Engineer: How does a small protein grip an exposed strand of mixed greasy and charged residues, beside a helix rich in acids? That is the problem posed by this site on a bacterial YebG family protein.

The target sequence is: MAVITRYVVEHKGVEKFVTADKKEADQYDKMLDVADNLSEYIEGKGIKIEQSVLEELSIMLSKNKDSLSKLLKGITADVLLTEEKADVVDIEAKKAKKA

The starting minibinder is: SELEELIKKALKSIFPGAPGNRKIIVEAGNLIYVAGKLAEKNKKGEYDVEIKILRIKNGKFEEVKDEKVIAKSKDEAEEKLKKALLEEVKKDNQ

Computed backbone of the complex, before any changes:
Amino acid sequence: MAVITRYVVEHKGVEKFVTADKKEADQYDKMLDVADNLSEYIEGKGIKIEQSVLEELSIMLSKNKDSLSKLLKGITADVLLTEEKADVVDIEAKKAKKA
Amino acid sequence: SELEELIKKALKSIFPGAPGNRKIIVEAGNLIYVAGKLAEKNKKGEYDVEIKILRIKNGKFEEVKDEKVIAKSKDEAEEKLKKALLEEVKKDNQ
């Protein structure tokens, strides 16, 4: 009997990510934990942000934590955004070859 | 599709609104299972875990397990959920 398993990752009661790969689900859960800590830190510093916007911002920062770290070290947003565009094109070209 | 909508309804019925809740969908033969857990830290520093498993059959879902267990960690709670779910699948397909 073949058993097909899918993991449903939720955040604050809302479905955010579905995968058959447990490692991907675990990675997404860890990303959400970081996002929650970012939200808590931002609120603790006294910045007033609407909760849904704070959630989206914190998730974006968590997903891009390597770039955020580089920004804090002085690498410019222009350079990082250019590199990120190049990475997306490479990934899409690889998907097109496998289709 | 009607099946996808039924799965979504089943997912929403398990511990609705509970934070940090990962749910699992298992397809085995003609049966689909939807499972989730709710884990709360107790005074001993362990987790009081409730496991719910729904089975989708004949256009509807029904609860086939509502079990309370103790886990020493979140990882152990996840393992107990997975084990309970696969045991239900095995019972139905023996």

Analyst: It begins by pairing its first strand with the target's, through backbone hydrogen bonds from binder K23, I25 and E27 to target V8, R6 and I4. All structures and binding effects here are predicted by computation, with none measured in a laboratory.

Engineer: The first mutant combines R22H and E27Q on that strand. Binder R22 rests against target Y7 and A25 and forms salt bridges with D26 and D29, while E27 pairs with target R6.

Analyst: The pair is expected to reduce affinity, and no reliable bound arrangement emerges. Removing charges that complement the target may be the cause, but neither mutation can be singled out.

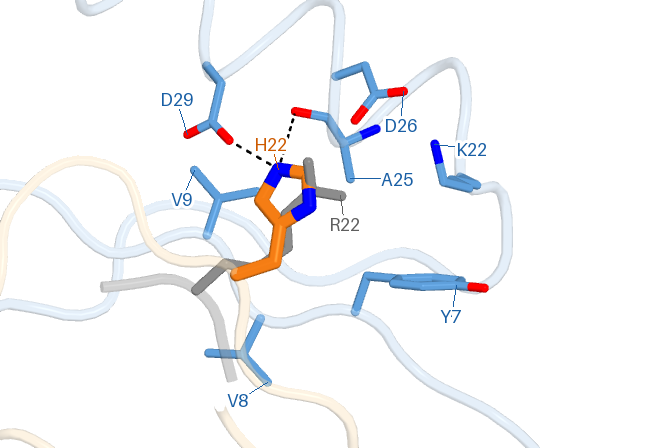
Binder R22H near target Y7, A25, D26 and D29, with the old side chain gray, the new one orange and target residues blue. Here and below, any dashes link polar atoms that lie close in one sampled model; a bond that most other predictions lack is treated as absent in the text.

Engineer: What about I24V with E27Y? Binder I24 touches target Y7, and E27 has its backbone bond to I4 and salt bridge to R6.

Analyst: Computed binding is about level, so the parent, our best design so far, stays. V24 still reaches Y7, and Y27 keeps the backbone bond while leaning on I4. The salt bridge goes, as does binder I25's contact with R6, so gains and losses may cancel.

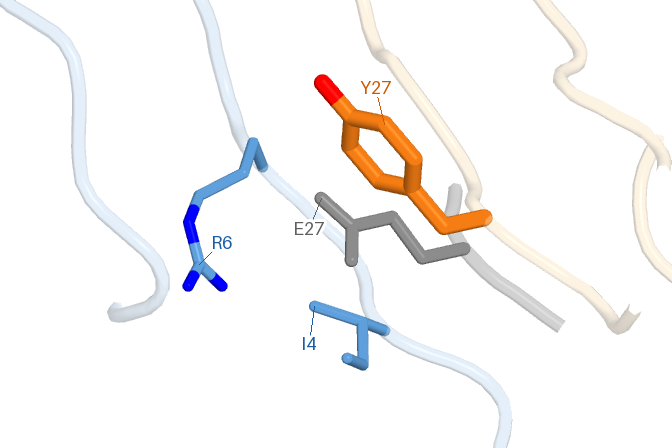
Binder E27Y beside target I4 and R6.

Engineer: Next is R22V with N93Y. R22 spans target Y7, A25, D26 and D29, and N93, on the binder's second helix, touches target M1.

Analyst: The modelled interface improves, and this mutant becomes the parent. V22 nestles against target Y7, V9 and D29, and Y93 stays on M1. The strand pairing also lengthens, with binder P19 and N21 bonding to the backbone of target K12 and E10. Valine favors strands and suits nonpolar neighbors, which may help, though the mutations share the credit.

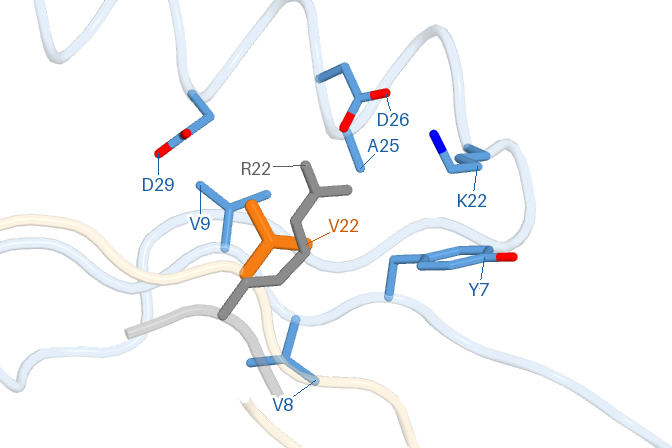
Binder R22V among target Y7, V9, A25, D26 and D29.

Engineer: And L11W with P19A? L11, on the binder's first helix, contacts target V8, and P19 makes that backbone bond to K12 from a loop.

Analyst: Computed binding goes down sharply. W11 keeps V8, reaches target E15 and hydrogen bonds to E10, but A19 merely touches K12. Losing the backbone bond, perhaps along with proline's rigidity, could outweigh the added contacts.

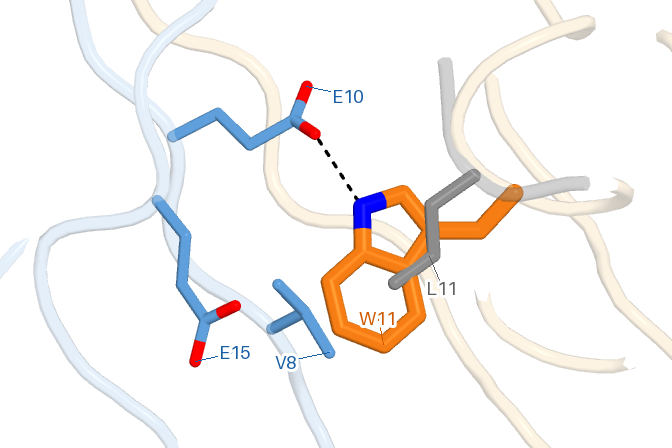
Binder L11W near target V8, E10 and E15.

Engineer: Consider K23R with E27Y. Binder K23 bonds to the backbone of target V8, lies along E10 and forms a salt bridge with it. In this parent, E27 has just its backbone bond to I4.

Analyst: A large loss of affinity is predicted, with no trustworthy placement of the binder. E27Y was tolerated in an earlier combination, so suspicion falls on K23R. Arginine keeps the charge, but its broad, flat tip may fit poorly.

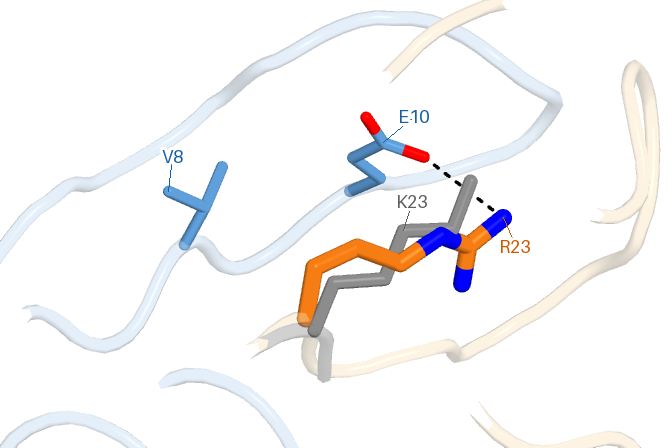
Binder K23R beside target V8 and E10.

Engineer: Suppose K23R comes with A28D instead. K23 holds target V8 and E10, and binder A28 sits against M1.

Analyst: The modelled interface deteriorates severely, and the binding geometry is again uncertain. K23R is the common factor, although a charged aspartate beside nonpolar M1 could carry its own cost.

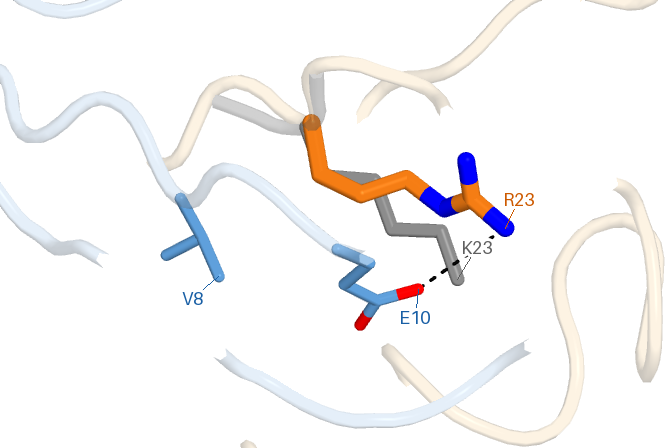
Binder K23R with target V8 and E10.

Engineer: What does L11W do alone, replacing the leucine that touches target V8?

Analyst: It is expected to reduce affinity, though less than when paired with P19A. W11 again contacts target V8, E15 and E10, and binder E4 gains a salt bridge to R6. Yet P19 loses its backbone bond to K12, suggesting that the bulky ring disturbs the end of the strand pairing.

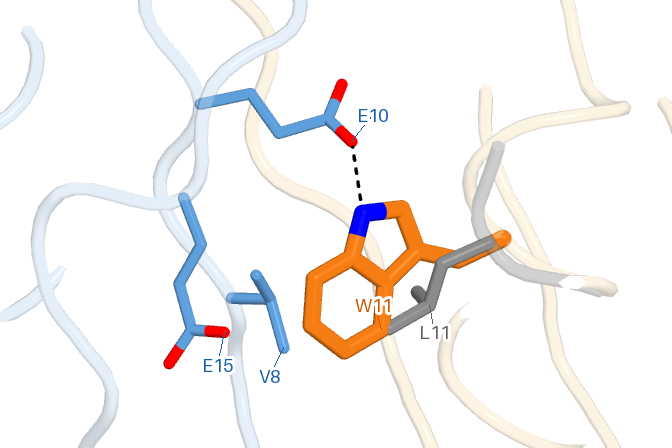
Binder L11W against target V8, E10 and E15.

Engineer: Now take E27Q with E78Y. E27 bonds to the backbone of target I4, and E78, on the binder's second helix, rests against target K22.

Analyst: Computed binding goes down. Q27 keeps the backbone bond, and Y78 touches both K22 and Y7, so the contacts offer no clear explanation. Removing acids near the target's positive R6 and K22 is one possibility.

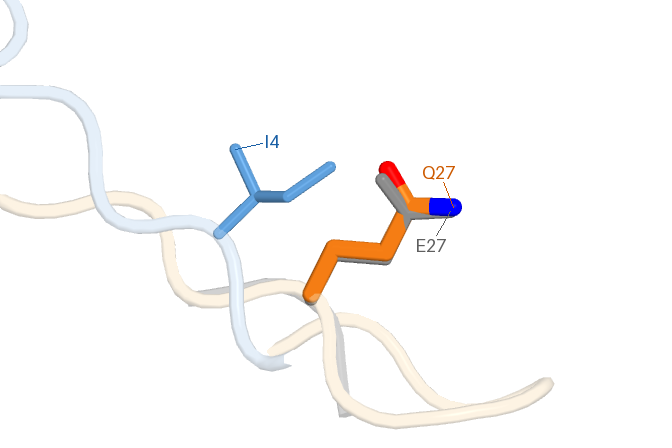
Binder E27Q beside target I4.

Engineer: How about G17Q with K23W? G17, in a binder loop, only grazes target G13, while K23 engages V8 and E10.

Analyst: This mutant is expected to reduce affinity greatly, and its position on the target is unresolved. Tryptophan cannot make the salt bridge to E10, and replacing glycine may strain the loop. Either could contribute.

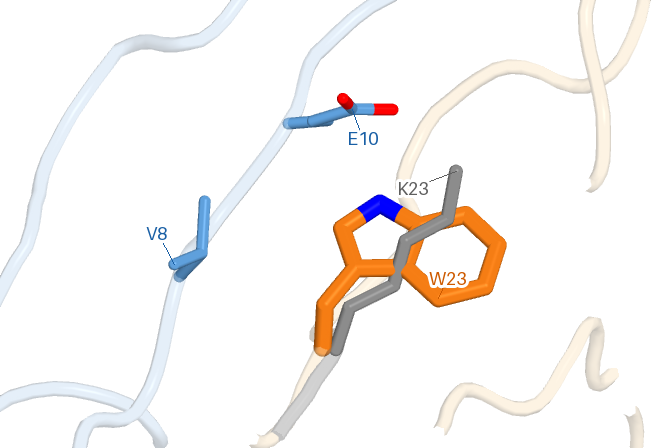
Binder K23W near target V8 and E10.

Engineer: Then comes N21M with E40K. Binder N21 bonds to the backbone of target E10, and E40, on the second strand, has no lasting contact with the target.

Analyst: Together they are expected to enhance affinity, and both carry forward into a new parent. M21 keeps the same bond and K40 still makes no stable contact, so the contacts don't explain the gain. Better strand propensity or longer-range attraction to the target's acids might be involved.

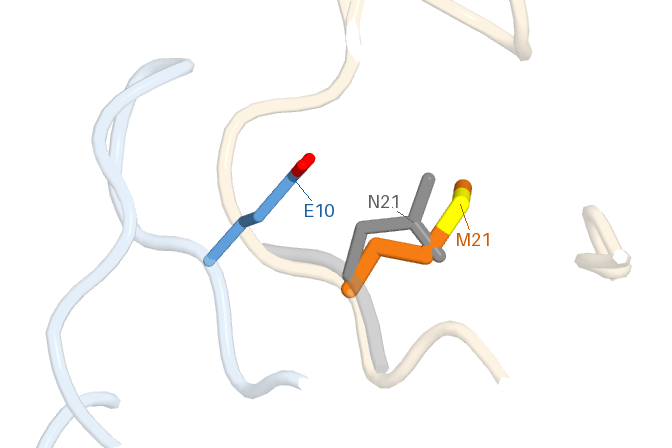
Binder N21M beside target E10.

Engineer: What if V22R restores the starting arginine? Binder V22 currently contacts target Y7 and D29.

Analyst: The modelled interface deteriorates. R22 touches Y7 and A25 and regains salt bridges to D26 and D29, but it also comes close to the target's positive K22, and binder E78 loses its contact with that lysine. Repulsion plausibly offsets the salt bridges. This single mutation shows that the predictions prefer valine here.

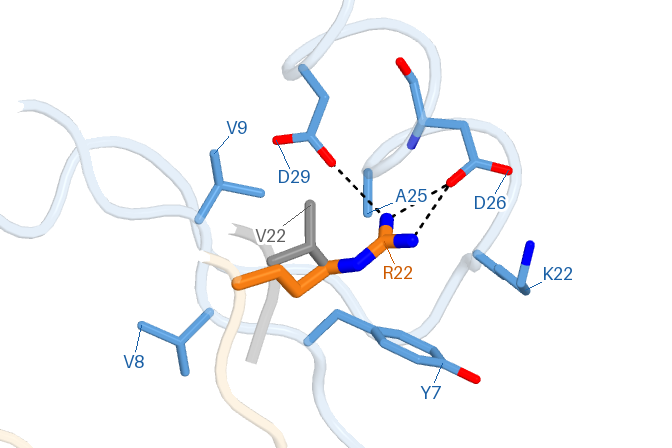
Binder V22R among target Y7, K22, A25, D26 and D29.

Engineer: Another mutant joins E27R and Y93F. Binder E27 has its backbone bond to target I4, and Y93 lies against M1.

Analyst: Computed binding goes down. Both contacts survive, but binder I25 no longer touches target R6. An arginine at 27 may repel R6, although loss of the tyrosine hydroxyl could also matter.

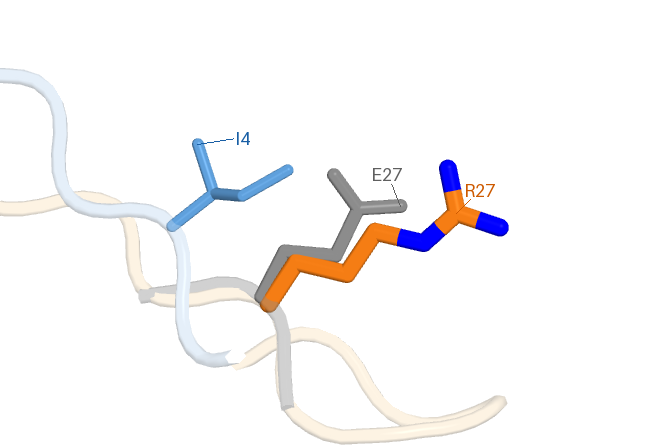
Binder E27R next to target I4.

Engineer: What happens with G20R? This glycine, at the start of the binder's first strand, scarcely reaches target E10 and D29.

Analyst: Computed binding goes up, making this the parent. R20 lies along target D29, L32 and D33, hydrogen bonds to the backbone of D29, and forms salt bridges with D29, D33 and D36. It seems to fill unused space, its aliphatic stem covering the helix surface and its positive tip meeting the acids.

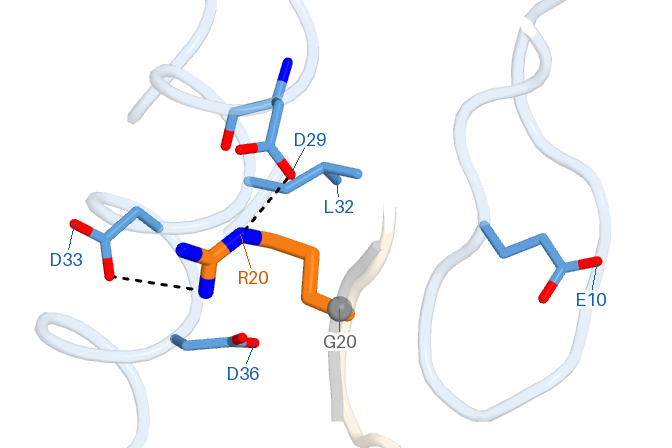
Binder G20R with target E10, D29, L32, D33 and D36.

Engineer: And K23N alone? The binder lysine still has its backbone bond to target V8, plus its packing and salt bridge with E10.

Analyst: The modelled interface deteriorates markedly. N23 keeps the backbone bond but loses hold of E10, and binder R20 stops packing against D29. Asparagine is short and neutral, so reach and charge probably both matter. The arginine mutants hint that shape does too.

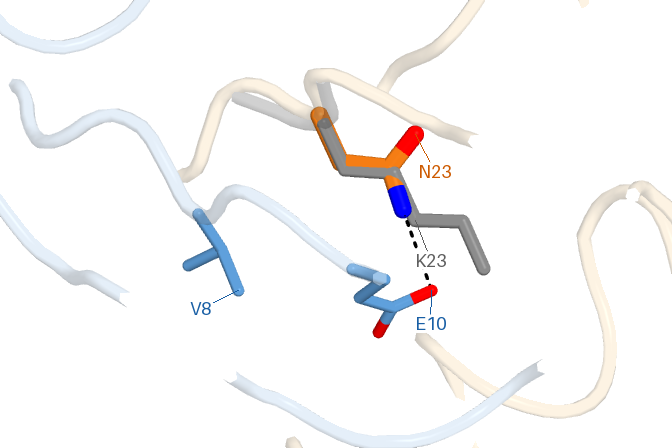
Binder K23N beside target V8 and E10.

Engineer: What about M21I, where the binder methionine bonds to target E10 through its backbone?

Analyst: Predicted affinity is essentially unchanged, and the parent stays. I21 keeps the bond and adds some packing against E10, which apparently counts for little.

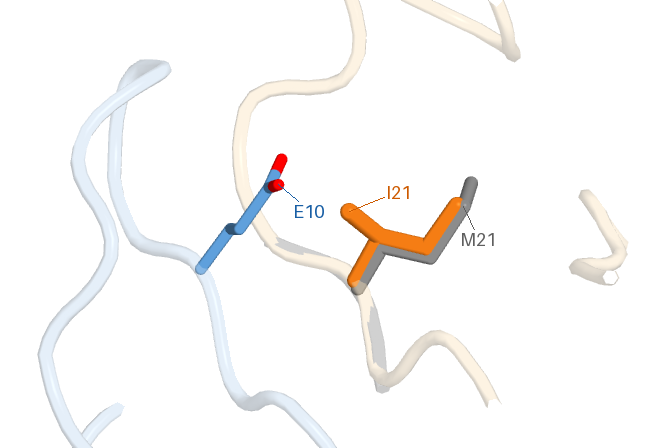
Binder M21I next to target E10.

Engineer: Take M21A with E78S. M21 has that backbone bond, and binder E78 now both touches target K22 and forms a salt bridge with it.

Analyst: Computed binding holds about steady, so neither mutation is kept. A21 preserves the backbone bond, and S78 hydrogen bonds to K22. Binder R20 trades packing on target D29 for H11, and V26 picks up T5. Position 21 seems to act mainly through its backbone, and a small polar partner may suffice for K22.

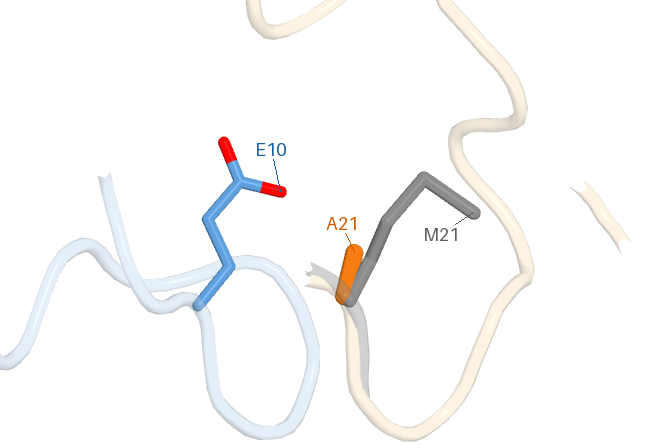
Binder M21A beside target E10.

Engineer: Which design comes out best overall?

Analyst: The one carrying G20R, N21M, R22V, E40K and N93Y. Its modelled interface is well defined, and its predicted binding is far better than at the start.

Its sequence is: SELEELIKKALKSIFPGAPRMVKIIVEAGNLIYVAGKLAKKNKKGEYDVEIKILRIKNGKFEEVKDEKVIAKSKDEAEEKLKKALLEEVKKDYQ

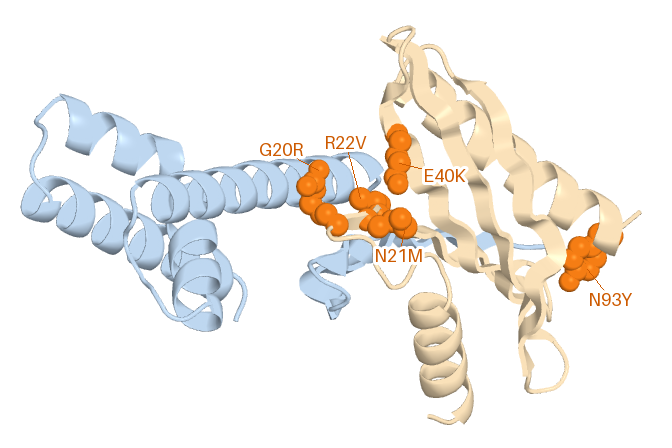
The final complex, with the target pale blue, the binder pale orange and side chains that differ from the start as orange spheres.

Engineer: So what does this target want from a binder?

Analyst: The predictions favor extended strand pairing, from binder positions 19, 21, 23, 25 and 27 to target K12, E10, V8, R6 and I4. On that framework they favor lysine at 23 for target E10, arginine at 20 for the acidic D29, D33 and D36, and compact valine at 22 against Y7. Leucine at 11 covers target V8, and position 21 tolerates varied side chains. Glutamate at 27 near target R6, a polar residue at 78 near K22 and tyrosine at 93 on M1 also fit, though none is tested alone.

They disfavor replacing binder K23, seemingly even with arginine, putting a positive charge at 22 beside target K22, and adding bulk at 11. Extra contacts appear to help only when the strand pairing survives and the neighboring charges suit them.